Interviewer: The target is the beta-lactamase hydrolase-like protein phosphatase-like domain-containing protein from Betaproteobacteria.

Target sequence: MQITKINDLYSATGQINVDDLDQISENGFKTIICFRPQDEDKENQPKHDILKKEAKKRGLSFVSLPVIPGQVTDDNINQFSKEFSKNEQPILGYCRSGGRAKSIYQAYEQHQKN

Starting nanobody, numbered sequentially along the chain: QVQLQESGGGLVQAGDSLRLSCTTSGSGYGNIQMGWFRQAPGEEREFGASIYDGDITEYADSVKGRFTISRDNAKNTVYLQMNSLKAEDTAVYYCAANVIDFRRGGSIYIYWGQGTQVTVSS

Folding the sequences together gives this model.
Amino acid sequence: MQITKINDLYSATGQINVDDLDQISENGFKTIICFRPQDEDKENQPKHDILKKEAKKRGLSFVSLPVIPGQVTDDNINQFSKEFSKNEQPILGYCRSGGRAKSIYQAYEQHQKN
Amino acid sequence: QVQLQESGGGLVQAGDSLRLSCTTSGSGYGNIQMGWFRQAPGEEREFGASIYDGDITEYADSVKGRFTISRDNAKNTVYLQMNSLKAEDTAVYYCAANVIDFRRGGSIYIYWGQGTQVTVSS
């Protein structure tokens, strides 16, 4: 699992699995945000309900905020702003490769400046 | 505004390679990602590949291992190298630019090319 630290409050990564959750908790994250729609990849995508249940066992919150690949929208940023301020930090955002998770935060920061 | 110019489509045989190009122009925008989508006859447009800031790439399962997205920032161009083409890769391929408009408070836009036909015959 390769995590890209954006700042003290937010990091981005690619797809996580149940086996990653202990490391995520030990690294001090409090909330996971999933930007993948469920069944984006029918064969290789872990079920969100399973990840959520396993995260809860480790004291981690799990939030779904689906973002279509290549199609970040203003609505995605508005929803992210709500979840980012509402949930315990630091937050780990993930998608398939980490690109959406990184891009959402960059866009969120741009919105805050304006 | 962002303008997109696609090239490189055509008719090829199964097993062949083809390279698509998409050149962008415009100013006042930050690039979230550049990507390629495709639409086969009678189907919805589907994600193919994307490249994000820092050269992070993402691929749909159907093309992973056969297609490679890359870019040349000096030319403002994104490429899709398509190897081992199959009949099921036949589609119109659309370039897309997902951007932030710095002049409009960071509003998010997606600009689409007009599409380029890729036809793979047996």

Designer: Every structure and binding effect here is a computer prediction, not a measurement.

Interviewer: Would a nanobody with p.Ser50Ala, p.Tyr59Phe and p.Ile110Trp be preferred over the starting design?

Designer: No, the starting design is predicted to bind far better and remains the parent sequence. There, binder Ser50 grazes target Gly70, the backbone of Tyr59 hydrogen-bonds to target Arg96, and Ile110 rests against target Gln71. The variant has no reliable pose. Tryptophan may be too bulky, but any of the three changes could be responsible.

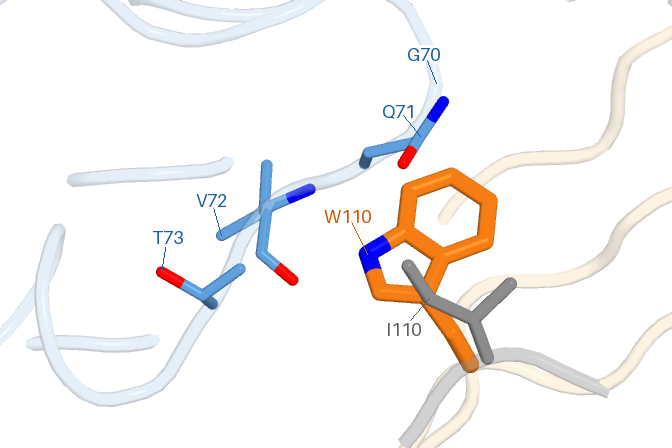
The p.Ile110Trp change, laid onto the parent's pose near target Gly70 to Thr73, with the old side chain gray, the new one orange and target residues blue. Each close-up shows one of several predicted models, with close polar atoms joined by dashes; a bond that most other predictions lack is treated as absent in the text.

Interviewer: How would you tag p.Gly106Asn: better, worse or tie?

Designer: A predicted tie, so the parent sequence stays. This CDR3 position keeps its backbone hydrogen bond to target His111, and asparagine adds one to the backbone of target Gln110. Binder Asn98 loses contact with target Gly70, which may offset the gain.

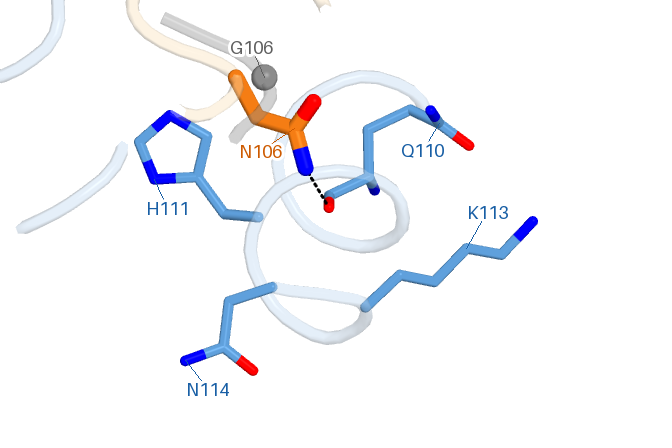
The p.Gly106Asn change beside target Gln110, His111, Lys113 and Asn114.

Interviewer: Would p.Ser107Leu help or hurt the interaction?

Designer: Neither, really, in the prediction, and it isn't kept. Serine and leucine both only skim target Asp74, so the larger, greasier side chain apparently finds nothing to bury itself against.

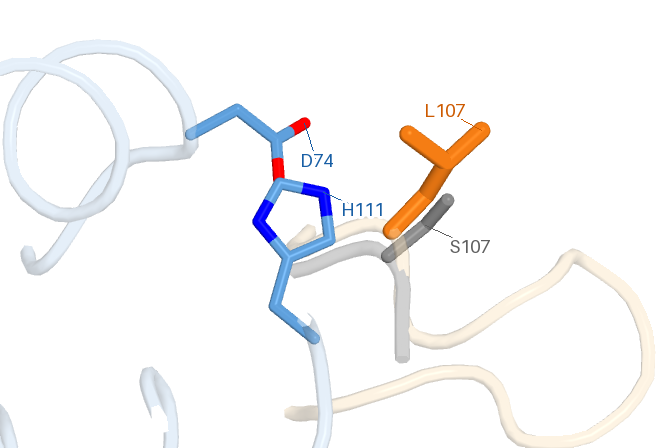
The p.Ser107Leu change near target Asp74 and His111.

Interviewer: What's the effect of p.Tyr52Thr in CDR2?

Designer: Neutral, as modelled, so Tyr52 stays. Tyrosine lies against target Gly99 and Arg100, while threonine reaches only Gly99. Other contacts shift, perhaps compensating: binder Asp61 gains a salt bridge to target Arg96, and binder Ile32 trades target Val72 for Ala107.

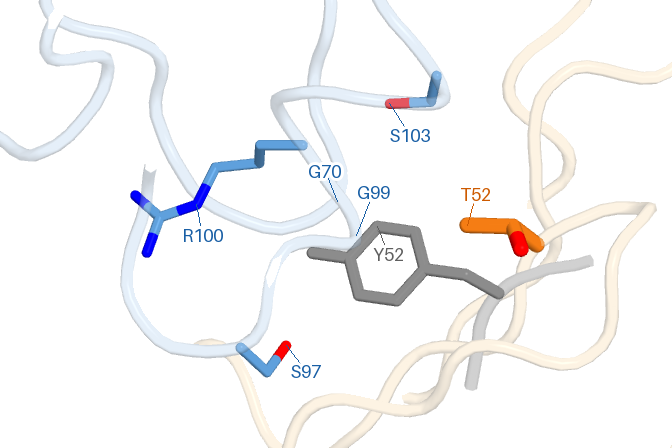
The p.Tyr52Thr change near target Gly99, Arg100 and Ser103.

Interviewer: Would p.Gly30Phe with p.Tyr52Phe be preferred over the parent sequence?

Designer: Yes, it's predicted to bind better, and it becomes the parent sequence. Gly30 in CDR1 has no lasting contact, whereas Phe30 lies against target Gln106 and Gln110. Phe52, lacking tyrosine's hydroxyl, keeps target Gly99 and Arg100 and adds Ser103. Binder Asp53 also gains a hydrogen bond to target Gln106, and target Arg96 swaps its salt bridge from binder Glu58 to Asp61. Covering more helix surface with rings plausibly helps, though the credit can't be divided.

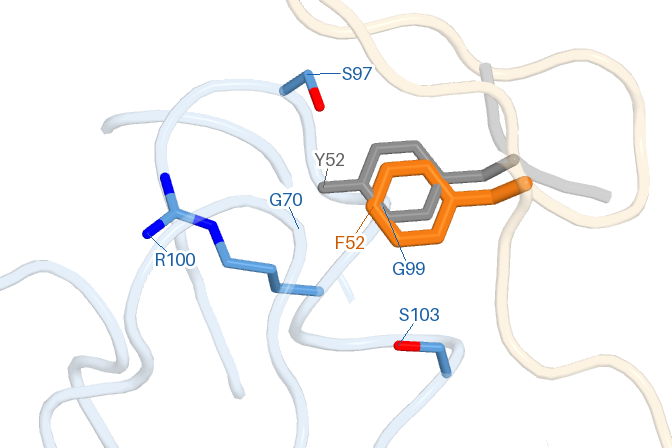
The p.Tyr52Phe change near target Gly99, Arg100 and Ser103.

Interviewer: Better, worse or tie for p.Ile32Leu?

Designer: Better, by prediction, and it's carried forward. Isoleucine touches only target Val72. Leucine keeps that contact, reaches target Ser103 and Ala107, and makes a backbone hydrogen bond to Ser103. It branches farther from the backbone than isoleucine, which probably suits the space between the target's loop and helix.

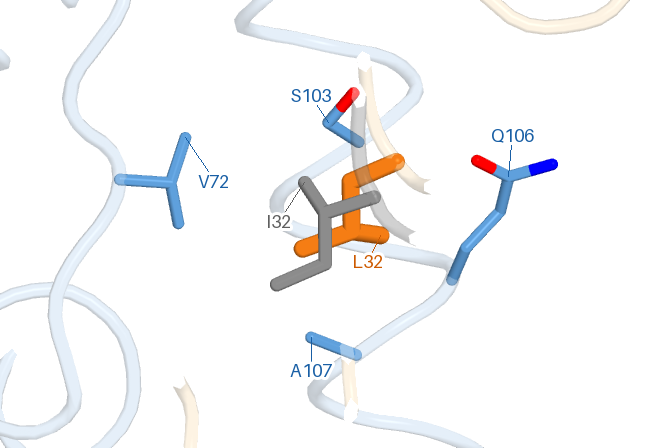
The p.Ile32Leu change among target Val72, Ser103, Gln106 and Ala107.

Interviewer: Do p.Asn31Ile, p.Ile108Ala and p.Tyr109Val together help or hurt?

Designer: They're predicted to help, and all three join the parent sequence. Binder positions 31 and 109 make no sustained target contact before or after. Ala108 gives up isoleucine's contacts with target Val72 and Ile77, but keeps Thr73, Asp74 and the backbone hydrogen bond to Asp74. Binder Phe30 and Phe52 recover contacts with target Gln110 and Ser103, respectively, while Leu32 loses its hydrogen bond. The loops may settle better, but the contacts don't clearly explain the gain.

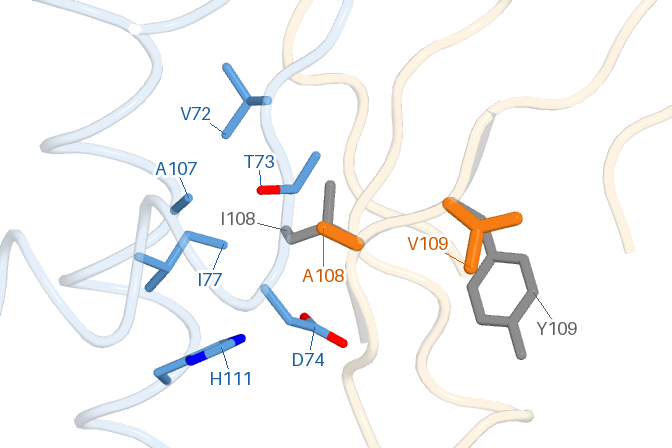
The p.Ile108Ala and p.Tyr109Val changes near target Val72, Thr73, Asp74 and Ile77.

Interviewer: What's the effect of p.Leu32Val, p.Gln33Leu and p.Tyr59Ile?

Designer: Negative, in the model, so the parent sequence stands. Val32 touches the same target residues as leucine, Leu33 still sits on target Gly70, and position 59 still just brushes target Arg96. Elsewhere, binder Asn98 stops packing against target Val72, and Glu58 against target Arg96. Valine may fill its space less well, but new hydrogen bonds appear too, leaving the cause unclear.

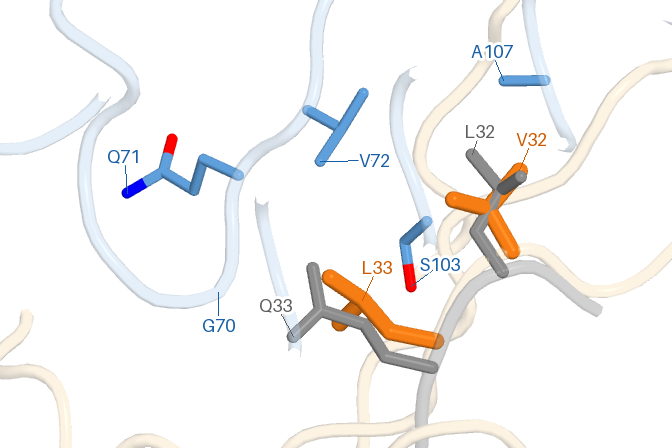
The p.Leu32Val and p.Gln33Leu changes near target Gly70, Val72, Ser103 and Ala107.

Interviewer: Would a variant with p.Phe30Tyr, p.Asp53Pro and p.Ile56Tyr be preferred?

Designer: No, the parent sequence is expected to bind far better and is retained. Tyr30 keeps the ring's contacts, and Tyr56 adds target Gly98 and a hydrogen bond to target Thr4. However, binder Asp53 has a salt bridge and a backbone hydrogen bond to target Lys102, plus its bond to Gln106, and proline loses them all. With neither a charge nor a backbone NH, proline is the likeliest cause, though it isn't tested alone.

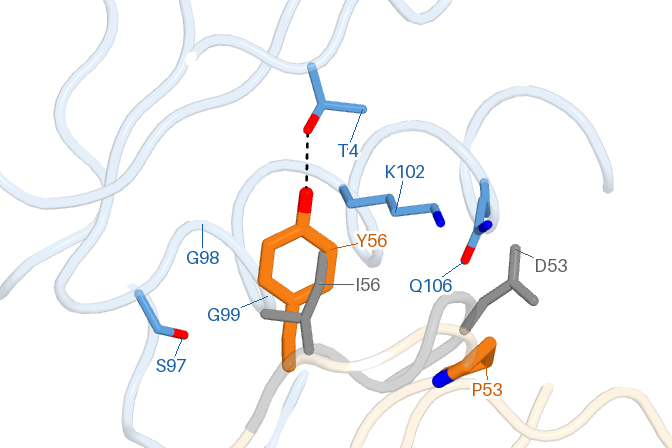
The p.Ile56Tyr and p.Asp53Pro changes near target Thr4, Ser97 to Gly99, Lys102 and Gln106.

Interviewer: How would you tag p.Ile100Met, p.Ser107Phe and p.Ile110Arg?

Designer: Worse, as computed, and none is kept. Met100 holds on to target Ala107 and trades Gln110 for Ile77 and His111. Phe107 now leans on target Asp74, and Arg110 adds a hydrogen bond to target Gln71. Yet the binder's framework residues Phe37 and Phe47 both lose target Gly70, so the CDR3 gains may come at the expense of fit elsewhere.

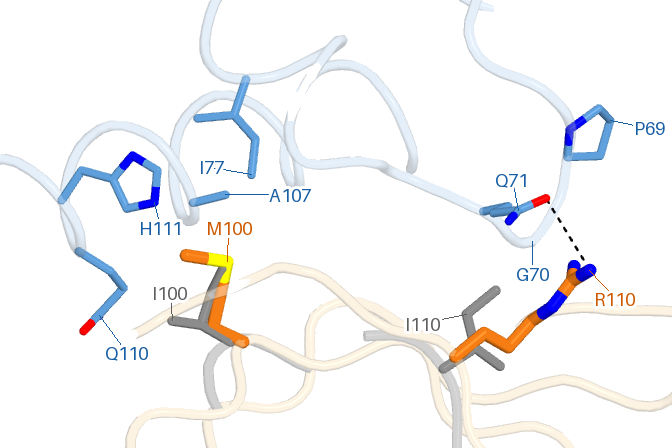
The p.Ile100Met and p.Ile110Arg changes near target Gln71, Ile77, Ala107, Gln110 and His111.

Interviewer: Would p.Phe52Thr, p.Ile56Gln and p.Gly106Arg help or hurt?

Designer: Hurt, the prediction says, so they're dropped. Thr52 loses target Arg100 and Ser103, and Gln56 loses target Ser97, leaving both on Gly99 alone. Arg106 adds a hydrogen bond to target Gln110 and contact with Lys113, a like charge. Thinner CDR2 packing may matter, but threonine at 52 ties with tyrosine in an earlier parent, so I can't blame it alone.

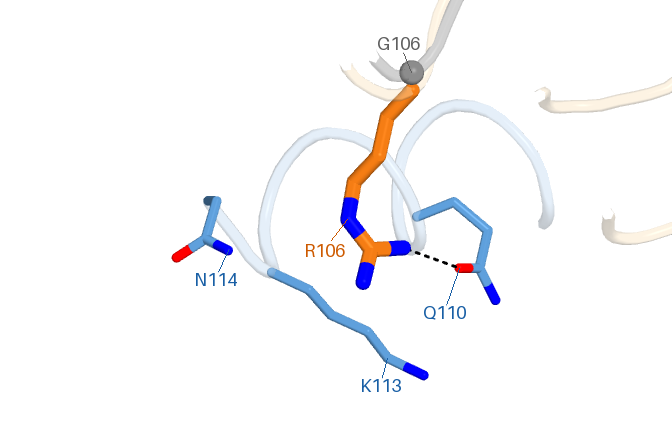
The p.Gly106Arg change beside target Gln110, Lys113 and Asn114.

Interviewer: What do p.Gly54Lys and p.Ile100Phe do to binding?

Designer: The predicted effect is negative, and the parent sequence stays. Like glycine, Lys54 hardly meets target Lys102, but it brings a positive charge near it. Phe100 keeps target Ala107 and Gln110 and adds His111. Binder Asp53 no longer packs against target Lys102, nor Ile56 against Gly99. Charge repulsion or crowding by the ring could each contribute.

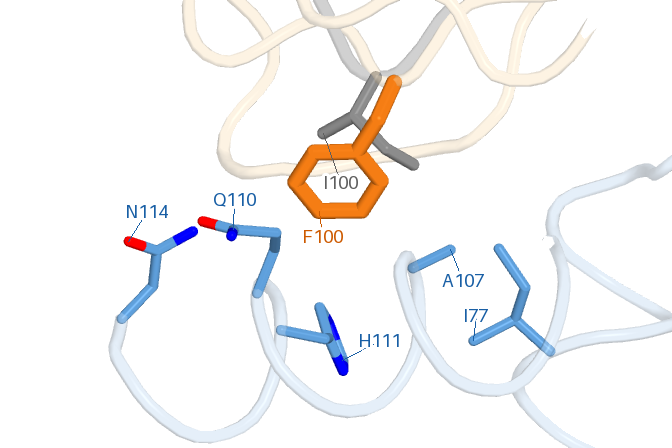
The p.Ile100Phe change near target Ala107, Gln110 and His111.

Interviewer: Would p.Asp53Met on its own be preferred?

Designer: No, the parent sequence binds better in the model, so Asp53 stays. Methionine keeps the backbone hydrogen bond to target Lys102, but loses the salt bridge, the packing there and the hydrogen bond to target Gln106. As the only change, it's good evidence that aspartate's short, charged side chain matters.

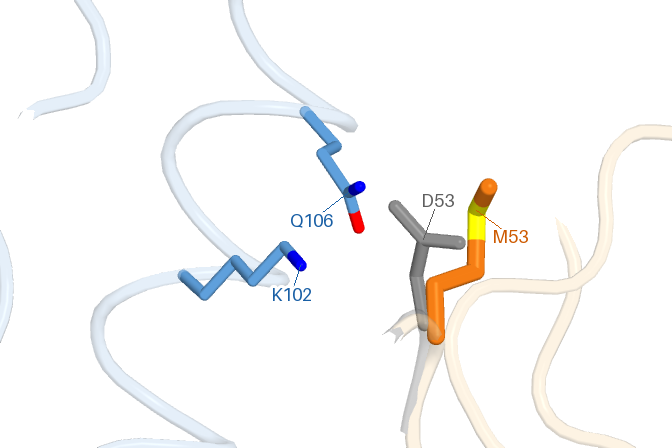
The p.Asp53Met change beside target Lys102 and Gln106.

Interviewer: Better, worse or tie for p.Asn98Ser with p.Gly106Asp?

Designer: Predicted worse, and neither is carried forward. Binder Asn98 nestles against target Gln71 and Val72 and hydrogen-bonds to the Val72 backbone. Serine, apparently too short, only grazes that loop. Asp106 keeps the backbone bond to target His111 and adds a hydrogen bond to Asn114. Since the similarly shaped asparagine is tolerated at 106, I suspect position 98, though the new charge could also contribute.

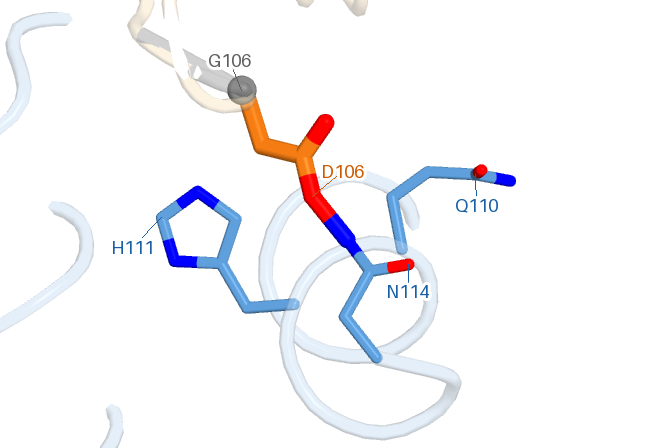
The p.Gly106Asp change near target Gln110, His111 and Asn114.

Interviewer: Do p.Gln33Ser, p.Phe52Trp and p.Asn98Lys help or hurt?

Designer: They're predicted to hurt badly, so the parent sequence stands. No dependable pose emerges. In the parent, binder Gln33 and Asn98 hold the target's Gly70 to Val72 loop, while Phe52 covers target Gly99, Arg100 and Ser103. Shrinking one side chain and enlarging two may spoil the fit in both places.

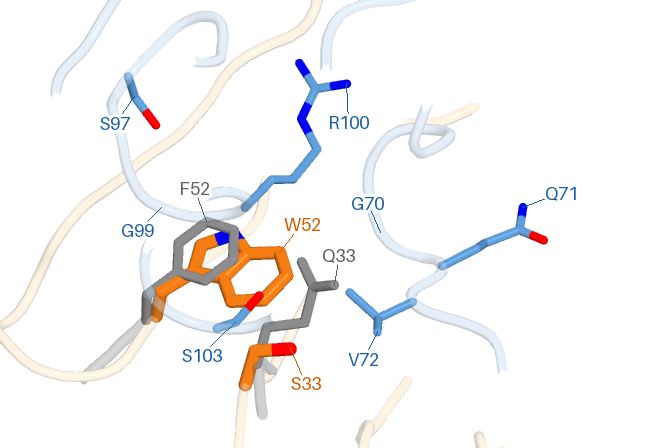
The p.Phe52Trp and p.Gln33Ser changes, laid onto the parent's pose near target Gly70 to Val72, Gly99, Arg100 and Ser103.

Interviewer: What's the effect of p.Phe52Leu with p.Ile56Val?

Designer: Strongly negative, as modelled, and both are discarded. Leu52 keeps only target Gly99, while Val56 loses target Ser97 and scarcely reaches Gly99. Binder Leu32 and Asp53 also lose packing against the target helix. Both replacements remain hydrophobic, which suggests that size and shape matter across this pair.

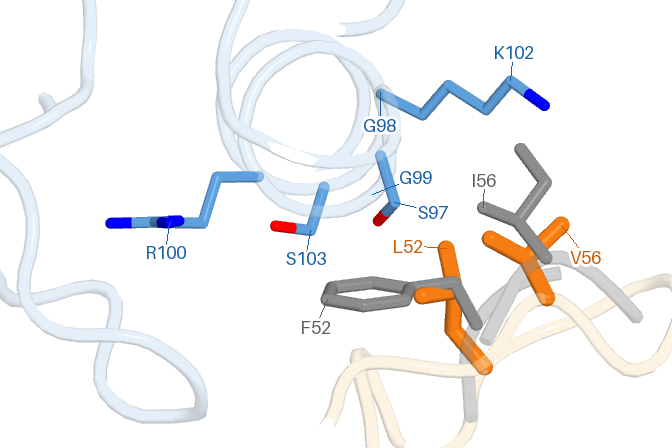
The p.Phe52Leu and p.Ile56Val changes near target Ser97, Gly99, Arg100, Lys102 and Ser103.

Interviewer: Would p.Phe30His, p.Gln33Ser and p.Asp53Leu be preferred?

Designer: No, the parent sequence is predicted to bind far better and stays. His30 loses target Gln106 and Gln110, and Ser33 all but leaves target Gly70, which binder Phe37 and Phe47 also lose. Leu53 touches target Gln106 without any of aspartate's polar bonds. That echoes the methionine result, and the other losses probably add to it.

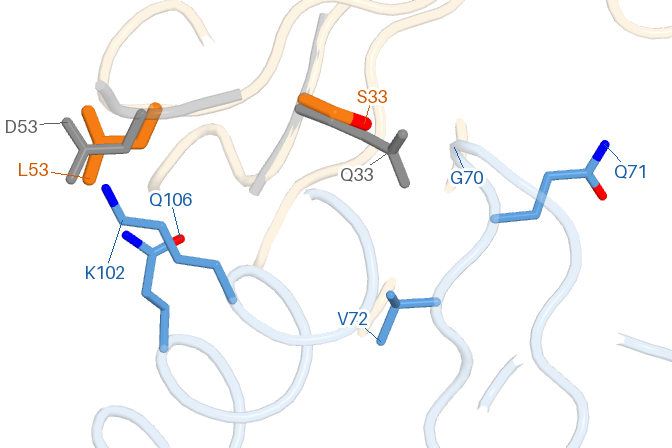
The p.Asp53Leu and p.Gln33Ser changes near target Gly70, Lys102 and Gln106.

Interviewer: Which design comes out best overall?

Designer: The one from round seven, carrying p.Gly30Phe, p.Asn31Ile, p.Ile32Leu, p.Tyr52Phe, p.Ile108Ala and p.Tyr109Val. It's predicted to bind far better than the start, with a confidently modelled interface.

Its sequence is: QVQLQESGGGLVQAGDSLRLSCTTSGSGYFILQMGWFRQAPGEEREFGASIFDGDITEYADSVKGRFTISRDNAKNTVYLQMNSLKAEDTAVYYCAANVIDFRRGGSAVIYWGQGTQVTVSS

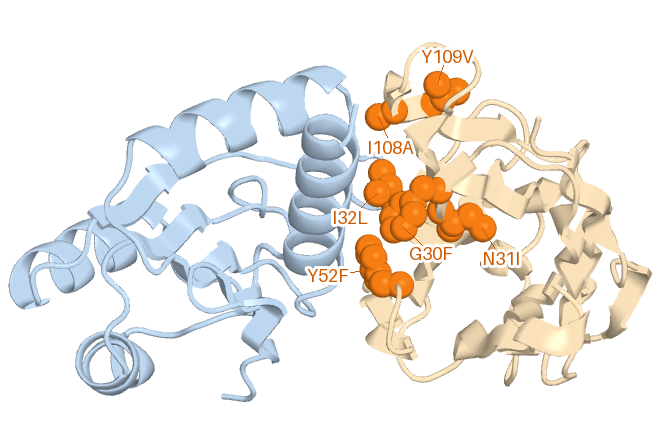
The whole final complex, target pale blue and binder pale orange, with side chains that differ from the start as orange spheres.

Interviewer: What does this target want from a binder?

Designer: The predictions favor hydrophobic cover along the target helix and its adjoining loops: Leu32 between target Val72, Ser103 and Ala107, Phe30 on target Gln106 and Gln110, Phe52 and Ile56 around target Gly99, and Ile100 on target Ala107. They also favor well-placed polar partners, most clearly Asp53 for target Lys102 and Gln106, with Glu58 and Asp61 pairing with target Arg100 and Arg96. The target's Pro69 to Val72 loop is held by binder Gln33, Asn98, Phe37, Phe47 and Ile110. Binder positions 106 and 108 bond through their backbones, so small side chains suffice.

They argue against removing the charge at binder position 53. Less certainly, since those changes come in groups, they disfavor shrinking 52 and 56 together, shortening 33 or 98, and enlarging 100 or 110. Extra contacts at the edge of the site bring no predicted gain here when they come with losses at its center.